Nanobody edits against a Staphylococcus delphini DUF3870 protein

A tyrosine sits in a surface loop of the target, the DUF3870 domain-containing protein from Staphylococcus delphini, with leucines and a glutamate on nearby helices. The binder is a 113-residue nanobody. Every structure and binding effect described here is a computational prediction, with no measurement behind it.

Target sequence: MGENNTILVTGFAQLPKGTPLYELHRHIACVLEIDLETAIITDASFNFILSTTNQFLSSLVIGYCLHDGIVELSKTIQTKFISGEQKALIQSINACFDRYQYFLERSRQ

Starting nanobody: DVQLVESGGGLVQPGGSLRLSCAASESTFSSHSMAWYRQGPGEQRELVAVINPAGGIYYADSVKGRFTISRDNAKNMVYLLMSNLRPEDTAVYYCNRNPLAPWGQGTQVTVSS

In silico complex, binder last:
């Protein structure tokens, strides 16, 4: 059942205005691959500049079950990701959750 | 305090088999997906397999057809049957309910001639 039973969702959030990074990038993007059988995040990608940041965030979320909601994940990010982009990151992940939920509702129809 | 205890690792030859076990606390197990992860030398921890409470299963592409995850809810146990082992399967194997929960010590699997 593996890889053929997955979907890809995206979520975006605006970077804080008034910084040079806002003028260059505008948004944080979150891309999640989700296994439909288990609701597990199987892969995750982010558009931060440095690979260390993107790898840390991917390893933090891969294996997380979306049926558990986002509260525990948000708290962990608040604790472990000390950055001015923290709120935008959480919002981008929340947008992915919202898009996944929308997909599920339409699939039931 | 360790809530998860992994066991069953060891040294095997290529093509061999091992069965890993994970003993989980009652509160962690019955309502949660359980997963196996592995971390090879100098590598990031990666997801290997997941089994949810209803018995739904995910396998990483690298282990499909070779590894089998299962659970025994009555005993609060999760298992990973590893077959046709390869040197690249060498890693410390961990079980967990999600990547945010505290990790156990893991169990070492070494595949070498």
């Amino acid at each position: 059942m593996g890889e053929n039973n997955t979907i890809l969702v995206t979520g975006f959030a605006q970077l804080p205005k008034g910084t040079p990074l806002y003028e260059l990038h505008r948004h944080i993007a979150c891309v999640l691959e989700i296994d439909l059988e288990t609701a597990i995040i199987t892969d995750a990608s982010f558009n931060f500049i440095l690979s260390t940041t993107n790898q840390f965030l991917s390893s933090l979320v891969i294996g997380y079950c979306l049926h558990d909601g986002i509260v525990e994940l948000s708290k962990t990010i608040q604790t472990k990701f000390i950055s001015g982009e923290q709120k935008a990151l959480i919002q981008s992940i929340n947008a992915c959750f919202d898009r996944y939920q929308y997909f599920l509702e339409r699939s039931r129809q | 305090d360790v809530q998860l205890v992994e066991s069953g690792g060891g040294l095997v030859q290529p093509g061999g088999s091992l069965r890993l076990s994970c003993a989980a606390s009652e509160s962690t197990f019955s309502s949660h997906s359980m997963a196996w992860y592995r971390q090879g030398p100098g590598e990031q921890r990666e997801l290997v397999a997941v089994i949810n409470p209803a018995g739904g299963i995910y396998y990483a592409d690298s282990v499909k057809g070779r590894f089998t995850i299962s659970r025994d809810n009555a005993k609060n146990m999760v298992y990973l049957l590893m077959s046709n082992l390869r040197p690249e399967d060498t890693a410390v194997y961990y079980c967990n309910r999600n990547p945010l929960a505290p990790w156990g010590q893991g169990t070492q699997v070494t595949v070498s001639s």

Numbering runs sequentially along each chain, without an antibody scheme. Edits are always to the nanobody, where position 33 lies in CDR1, 50 to 59 in CDR2, and 97 to 100 in CDR3. The starting design is the first running best.

1. What do S33I and R97K do to the starting design? Result: the candidate is expected to be a stronger binder and becomes the running best. S33 only grazed target C65, while I33 also reaches lightly to target T38 and I40. K97 gives up arginine's faint contact with target E72. Elsewhere, nanobody V50 gains target T38, and nanobody N98 loses its hydrogen bond to target E72. Added nonpolar contact may outweigh these losses, though neither edit is isolated.

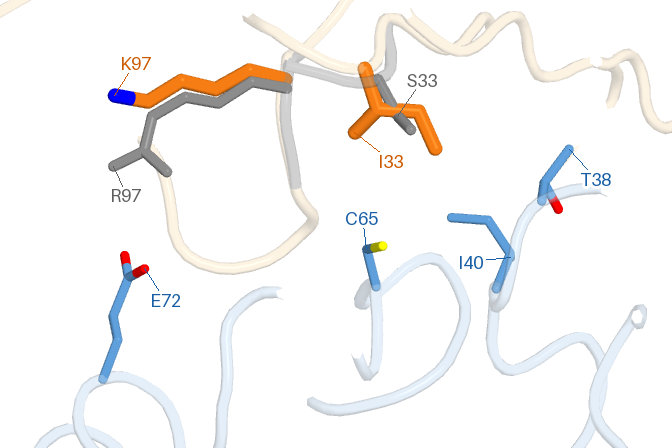
S33I and R97K near target T38, I40, C65 and E72, with old side chains gray, new ones orange and target residues blue. Each close-up shows one of several predicted models, with close polar atoms joined by dashes; the text counts only contacts that most of the models share.

2. How does the running best respond to I33W, Y58Q, N98Y and P99R? Result: a much weaker binder is expected, and the edits are dropped. No reliable placement emerges, so new contacts are unknown. P99 had rested against target L60, G63 and Y64, a largely nonpolar surface that may suit a long, charged arginine poorly.

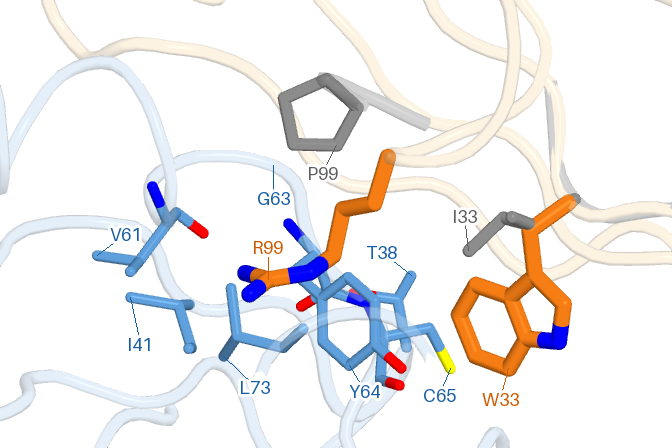
P99R and I33W, overlaid on the earlier pose, near target T38, Y64 and C65.

3. What follows from I33T, N52Q, Y58P and N98Y? Result: this candidate is expected to bind far more weakly and is set aside. Its position on the target is uncertain. N52 had hydrogen-bonded to the backbone of target E37, a link that longer glutamine may misalign, and proline cannot match the reach of Y58 across target D35 and T42.

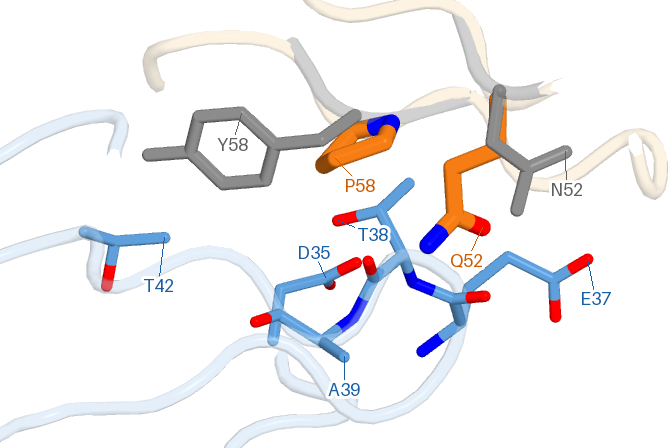
Y58P and N52Q, overlaid on the earlier pose, near target D35, E37 and T42.

4. How do V50L, N52K, Y58N and L100M fare? Result: the running best stays, as a far weaker binder is expected. The candidate cannot be placed with confidence. All four positions held contacts, including V50 against target T38 and I40, and L100 among target L60, Y64, E72, L73 and T76. Flexible methionine may fill that pocket less snugly.

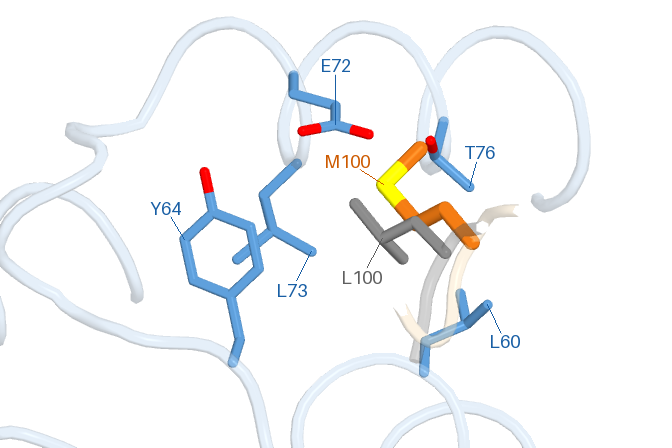
L100M, overlaid on the earlier pose, among target L60, Y64 and L73.

5. What about I33D with L100Y? Result: expected binding falls sharply, and neither edit is kept. Without a dependable pose, the reasons are inferences: aspartate would put charge beside nonpolar target I40, and tyrosine may crowd the pocket that leucine occupied.

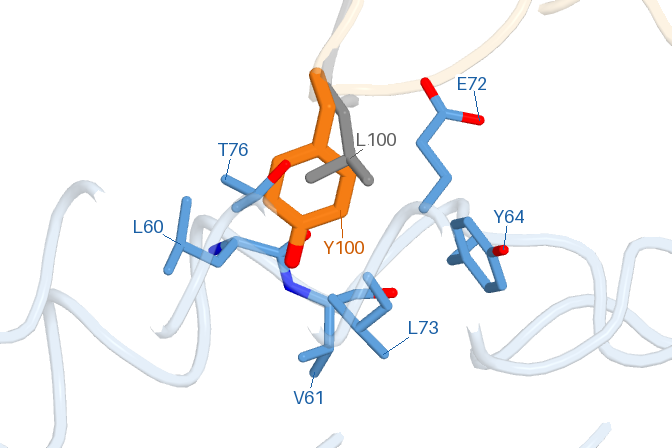
L100Y, overlaid on the earlier pose, near target L60, Y64 and T76.

6. Where do I33T, G56R, Y58N and L100F lead? Result: to a candidate expected to be a much weaker binder, which is discarded. Its docking is unresolved. Arginine adds bulk where G56 skimmed target E37 and T38, and any attraction to that glutamate apparently fails to offset the other changes.

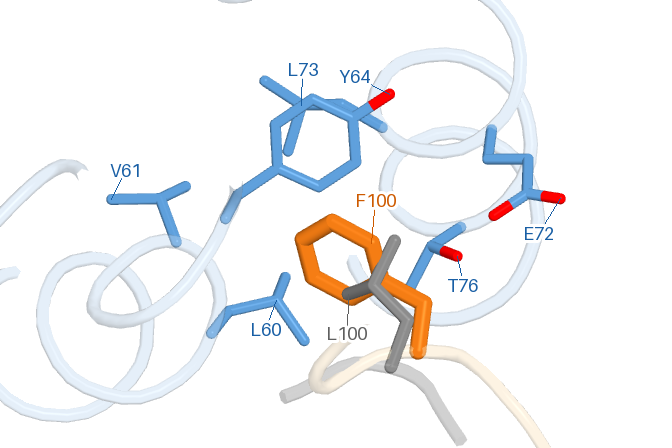
L100F beside target L60, Y64 and L73.

7. What is the effect of G56A and P99Y? Result: binding is expected to be far weaker, so the running best stands. No trustworthy arrangement is found. Alanine adds only a methyl group, whereas tyrosine replaces the rigid proline lying against target L60, G63 and Y64. That makes P99Y the likelier cause, though it is not tested alone.

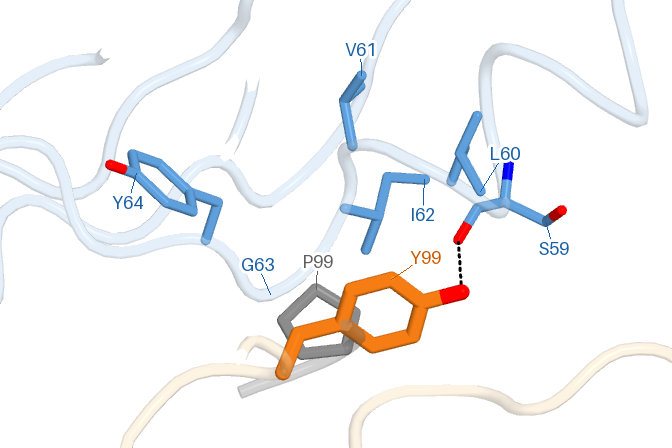
P99Y near target L60, G63 and Y64.

8. How do I33V, G56S, I57T and Y58F compare? Result: a stronger binder is expected, and all four edits enter the running best. V33 settles against target I40 and C65, which isoleucine only brushed. F58 keeps target D35 and T42 and adds target N4. S56 retains light contact with target E37 and T38, while T57 lets go of E37 and still grazes T38. A closer fit at 33 and 58 plausibly explains the shared gain.

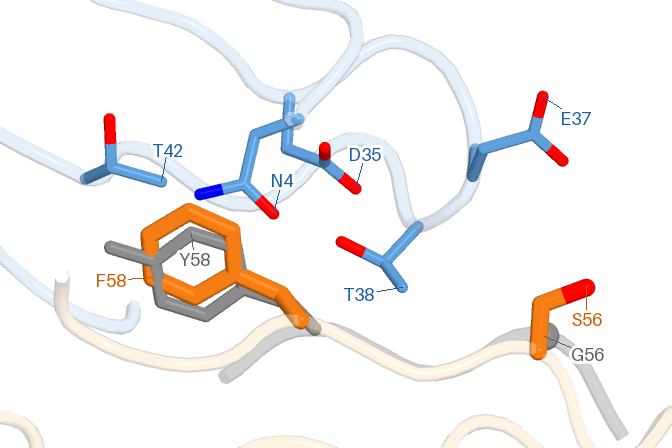
Y58F and G56S near target N4, D35, E37, T38 and T42.

9. What happens with V33N, T57N, F58L and N98F? Result: the candidate is expected to be a far weaker binder and goes no further. Its pose is unreliable. Polar asparagine replaces the valine against target I40 and C65, and leucine lacks the flat ring that spanned target N4, D35 and T42. Either could matter.

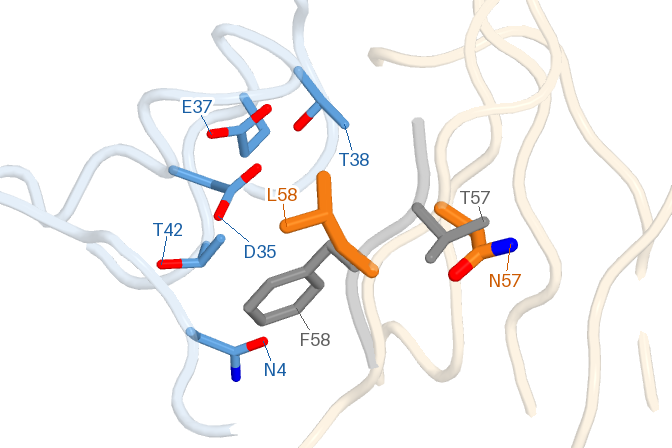
F58L and T57N, overlaid on the earlier pose, near target N4, D35, T38 and T42.

10. What do T57A and F58T bring? Result: much weaker expected binding, leaving the running best unchanged. A57 drifts from target T38. T58 hydrogen-bonds to target D35 and meets target M1, but gives up N4 and T42. Nanobody V33 also loses target C65, and framework K64 loses its hydrogen bond to target N4. The new polar link seems a poor trade for the ring's coverage.

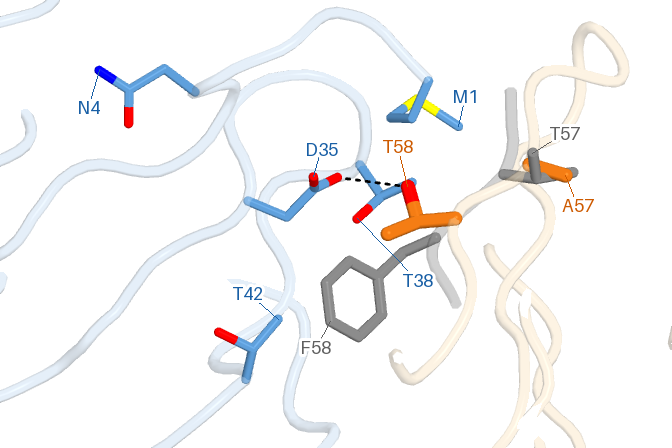
F58T and T57A near target M1, N4, D35, T38 and T42.

11. How does the design take S56G and L100Y? Result: it is expected to become a far weaker binder, and both edits are dropped. No firm placement is obtained. Earlier running bests carried glycine at 56, so suspicion falls mainly on fitting tyrosine into leucine's place by target L60, Y64 and L73.

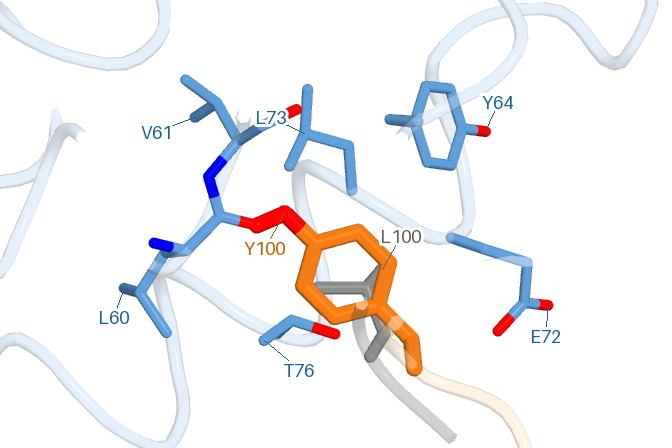
L100Y among target L60, Y64, E72 and L73.

12. What comes of V33I, T57L, P99R and L100D? Result: the running best holds against what is expected to be a much weaker binder. The new contacts cannot be trusted. Isoleucine at 33 was tolerated earlier, but both CDR3 edits put charge on a mostly nonpolar patch, and D100 could also repel target E72.

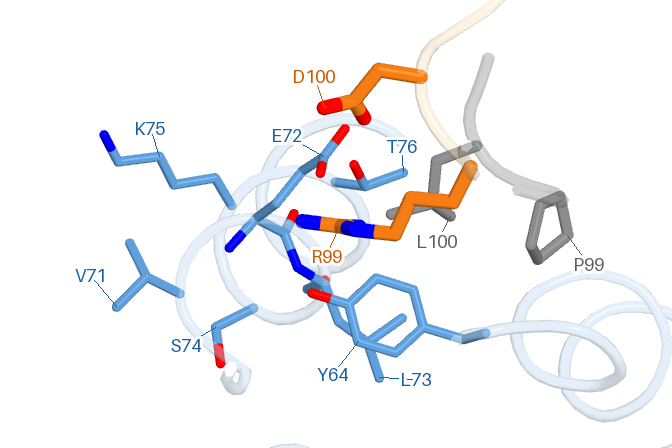
P99R and L100D, overlaid on the earlier pose, near target Y64, E72 and L73.

13. How do T57E, F58D, P99S and L100F work together? Result: a steep drop in binding is expected, and none is retained. The candidate finds no convincing position. Acidic side chains would face the already acidic target D35 and E37, while serine may loosen the CDR3 loop that proline stiffened.

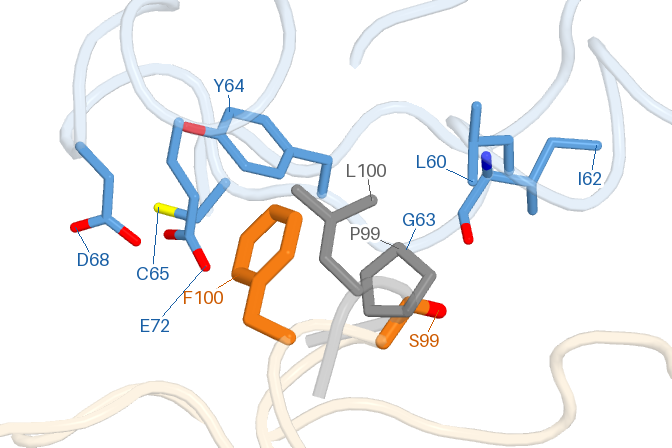
L100F and P99S, overlaid on the earlier pose, near target L60, G63 and Y64.

14. What changes with V33S, T57I, F58Y and L100F? Result: this is expected to be a far weaker binder, so it is not adopted. S33 loses target I40 and only grazes C65. F100 loses target L60 but keeps leucine's other partners, and nanobody V50 loses target T38. Y58 preserves phenylalanine's contacts, while I57 brushes target E37 and S56 moves closer to it. Thinner nonpolar packing is a plausible cause.

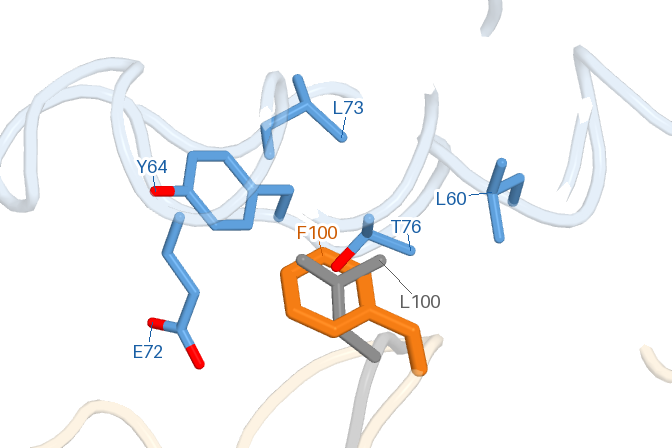
L100F with target L60, Y64, E72, L73 and T76.

15. What is the outcome of T57S and F58L? Result: expected binding is much weaker, and the running best remains. S57 no longer reaches target T38, and L58 keeps target D35 but loses N4 and T42. Nanobody S56 gains a hydrogen bond to target E37, while nanobody K64 loses its bond to target N4. As in candidate 10, a nonpolar or polar substitute seems unable to cover what the ring did, though position 57 also changes in both.

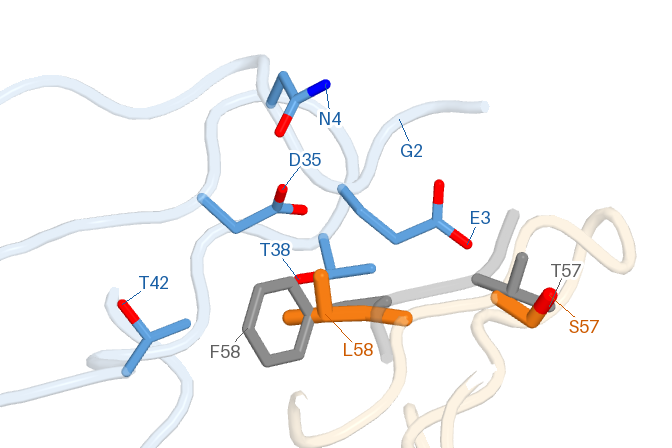
F58L and T57S near target N4, D35, T38 and T42.

16. Where do T57E, F58E, Y59L and L100I leave the design? Result: they are expected to make a far weaker binder and are rejected. The pose is uncertain. The glutamates may repel target D35 and E37, and the edits also remove the Y59 ring that skimmed target N4 and reshape the side chain in leucine's pocket.

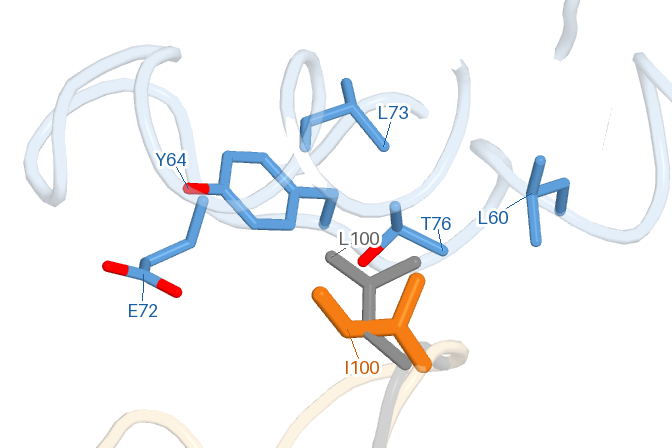
L100I near target L60, Y64, L73 and T76.

17. What do N52Q, N98Q, P99V and L100I produce? Result: a much weaker binder is expected, and the running best is kept. No dependable complex emerges. The edits broadly preserve polarity but alter length or branching, which suggests that shape matters at the backbone of target E37 or around target L60 and Y64.

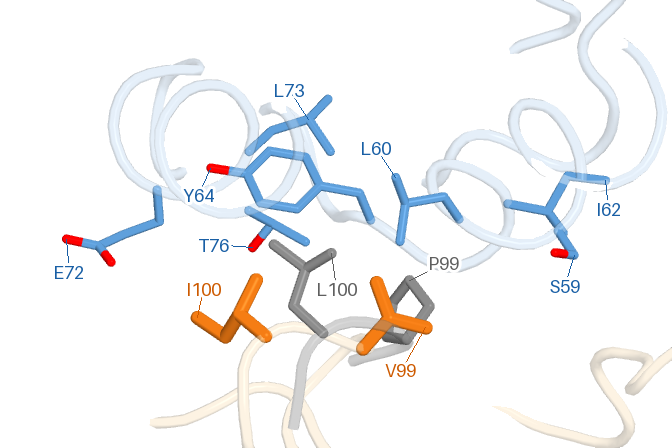
L100I and P99V near target L60, Y64 and L73.

The overall best is candidate 8, carrying S33V, G56S, I57T, Y58F and R97K relative to the start. It is expected to be a stronger binder than the starting design, and its interface is predicted with confidence.

Final nanobody: DVQLVESGGGLVQPGGSLRLSCAASESTFSSHVMAWYRQGPGEQRELVAVINPAGSTFYADSVKGRFTISRDNAKNMVYLLMSNLRPEDTAVYYCNKNPLAPWGQGTQVTVSS

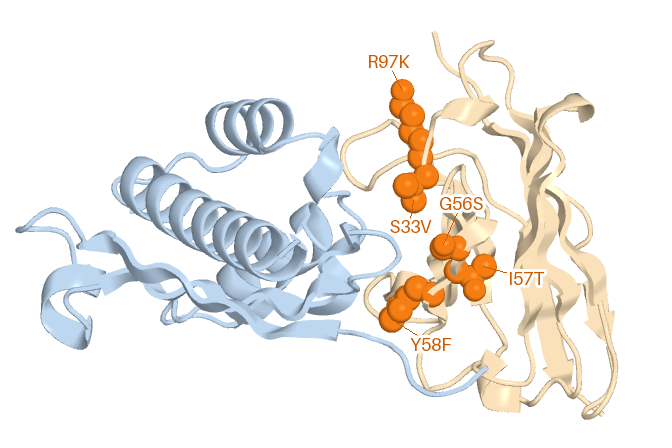
The whole final complex, with the target pale blue, the nanobody pale orange and side chains that differ from the start as orange spheres.

What does this target want from a binder? The predictions favor proline at 99 against target L60, G63 and Y64, and leucine at 100 among target L60, Y64, E72, L73 and T76. They favor an aromatic ring at 58 over target D35 and T42, and a branched nonpolar residue such as valine at 33, beside target I40 and C65.

Nanobody V50 covers target T38 and I40, and N52 hydrogen-bonds to the backbone of target E37. The framework also contributes, with L47 against target I62 and G63, Q44 bonded to the backbone of target Q55, and K64 bonded to target N4.

The predictions disfavor replacing P99, L100 or N52, removing the ring at 58, placing polar residues at 33, and adding acids near target D35, E37 or E72. Because every candidate combines edits, these preferences are inferences from recurring patterns.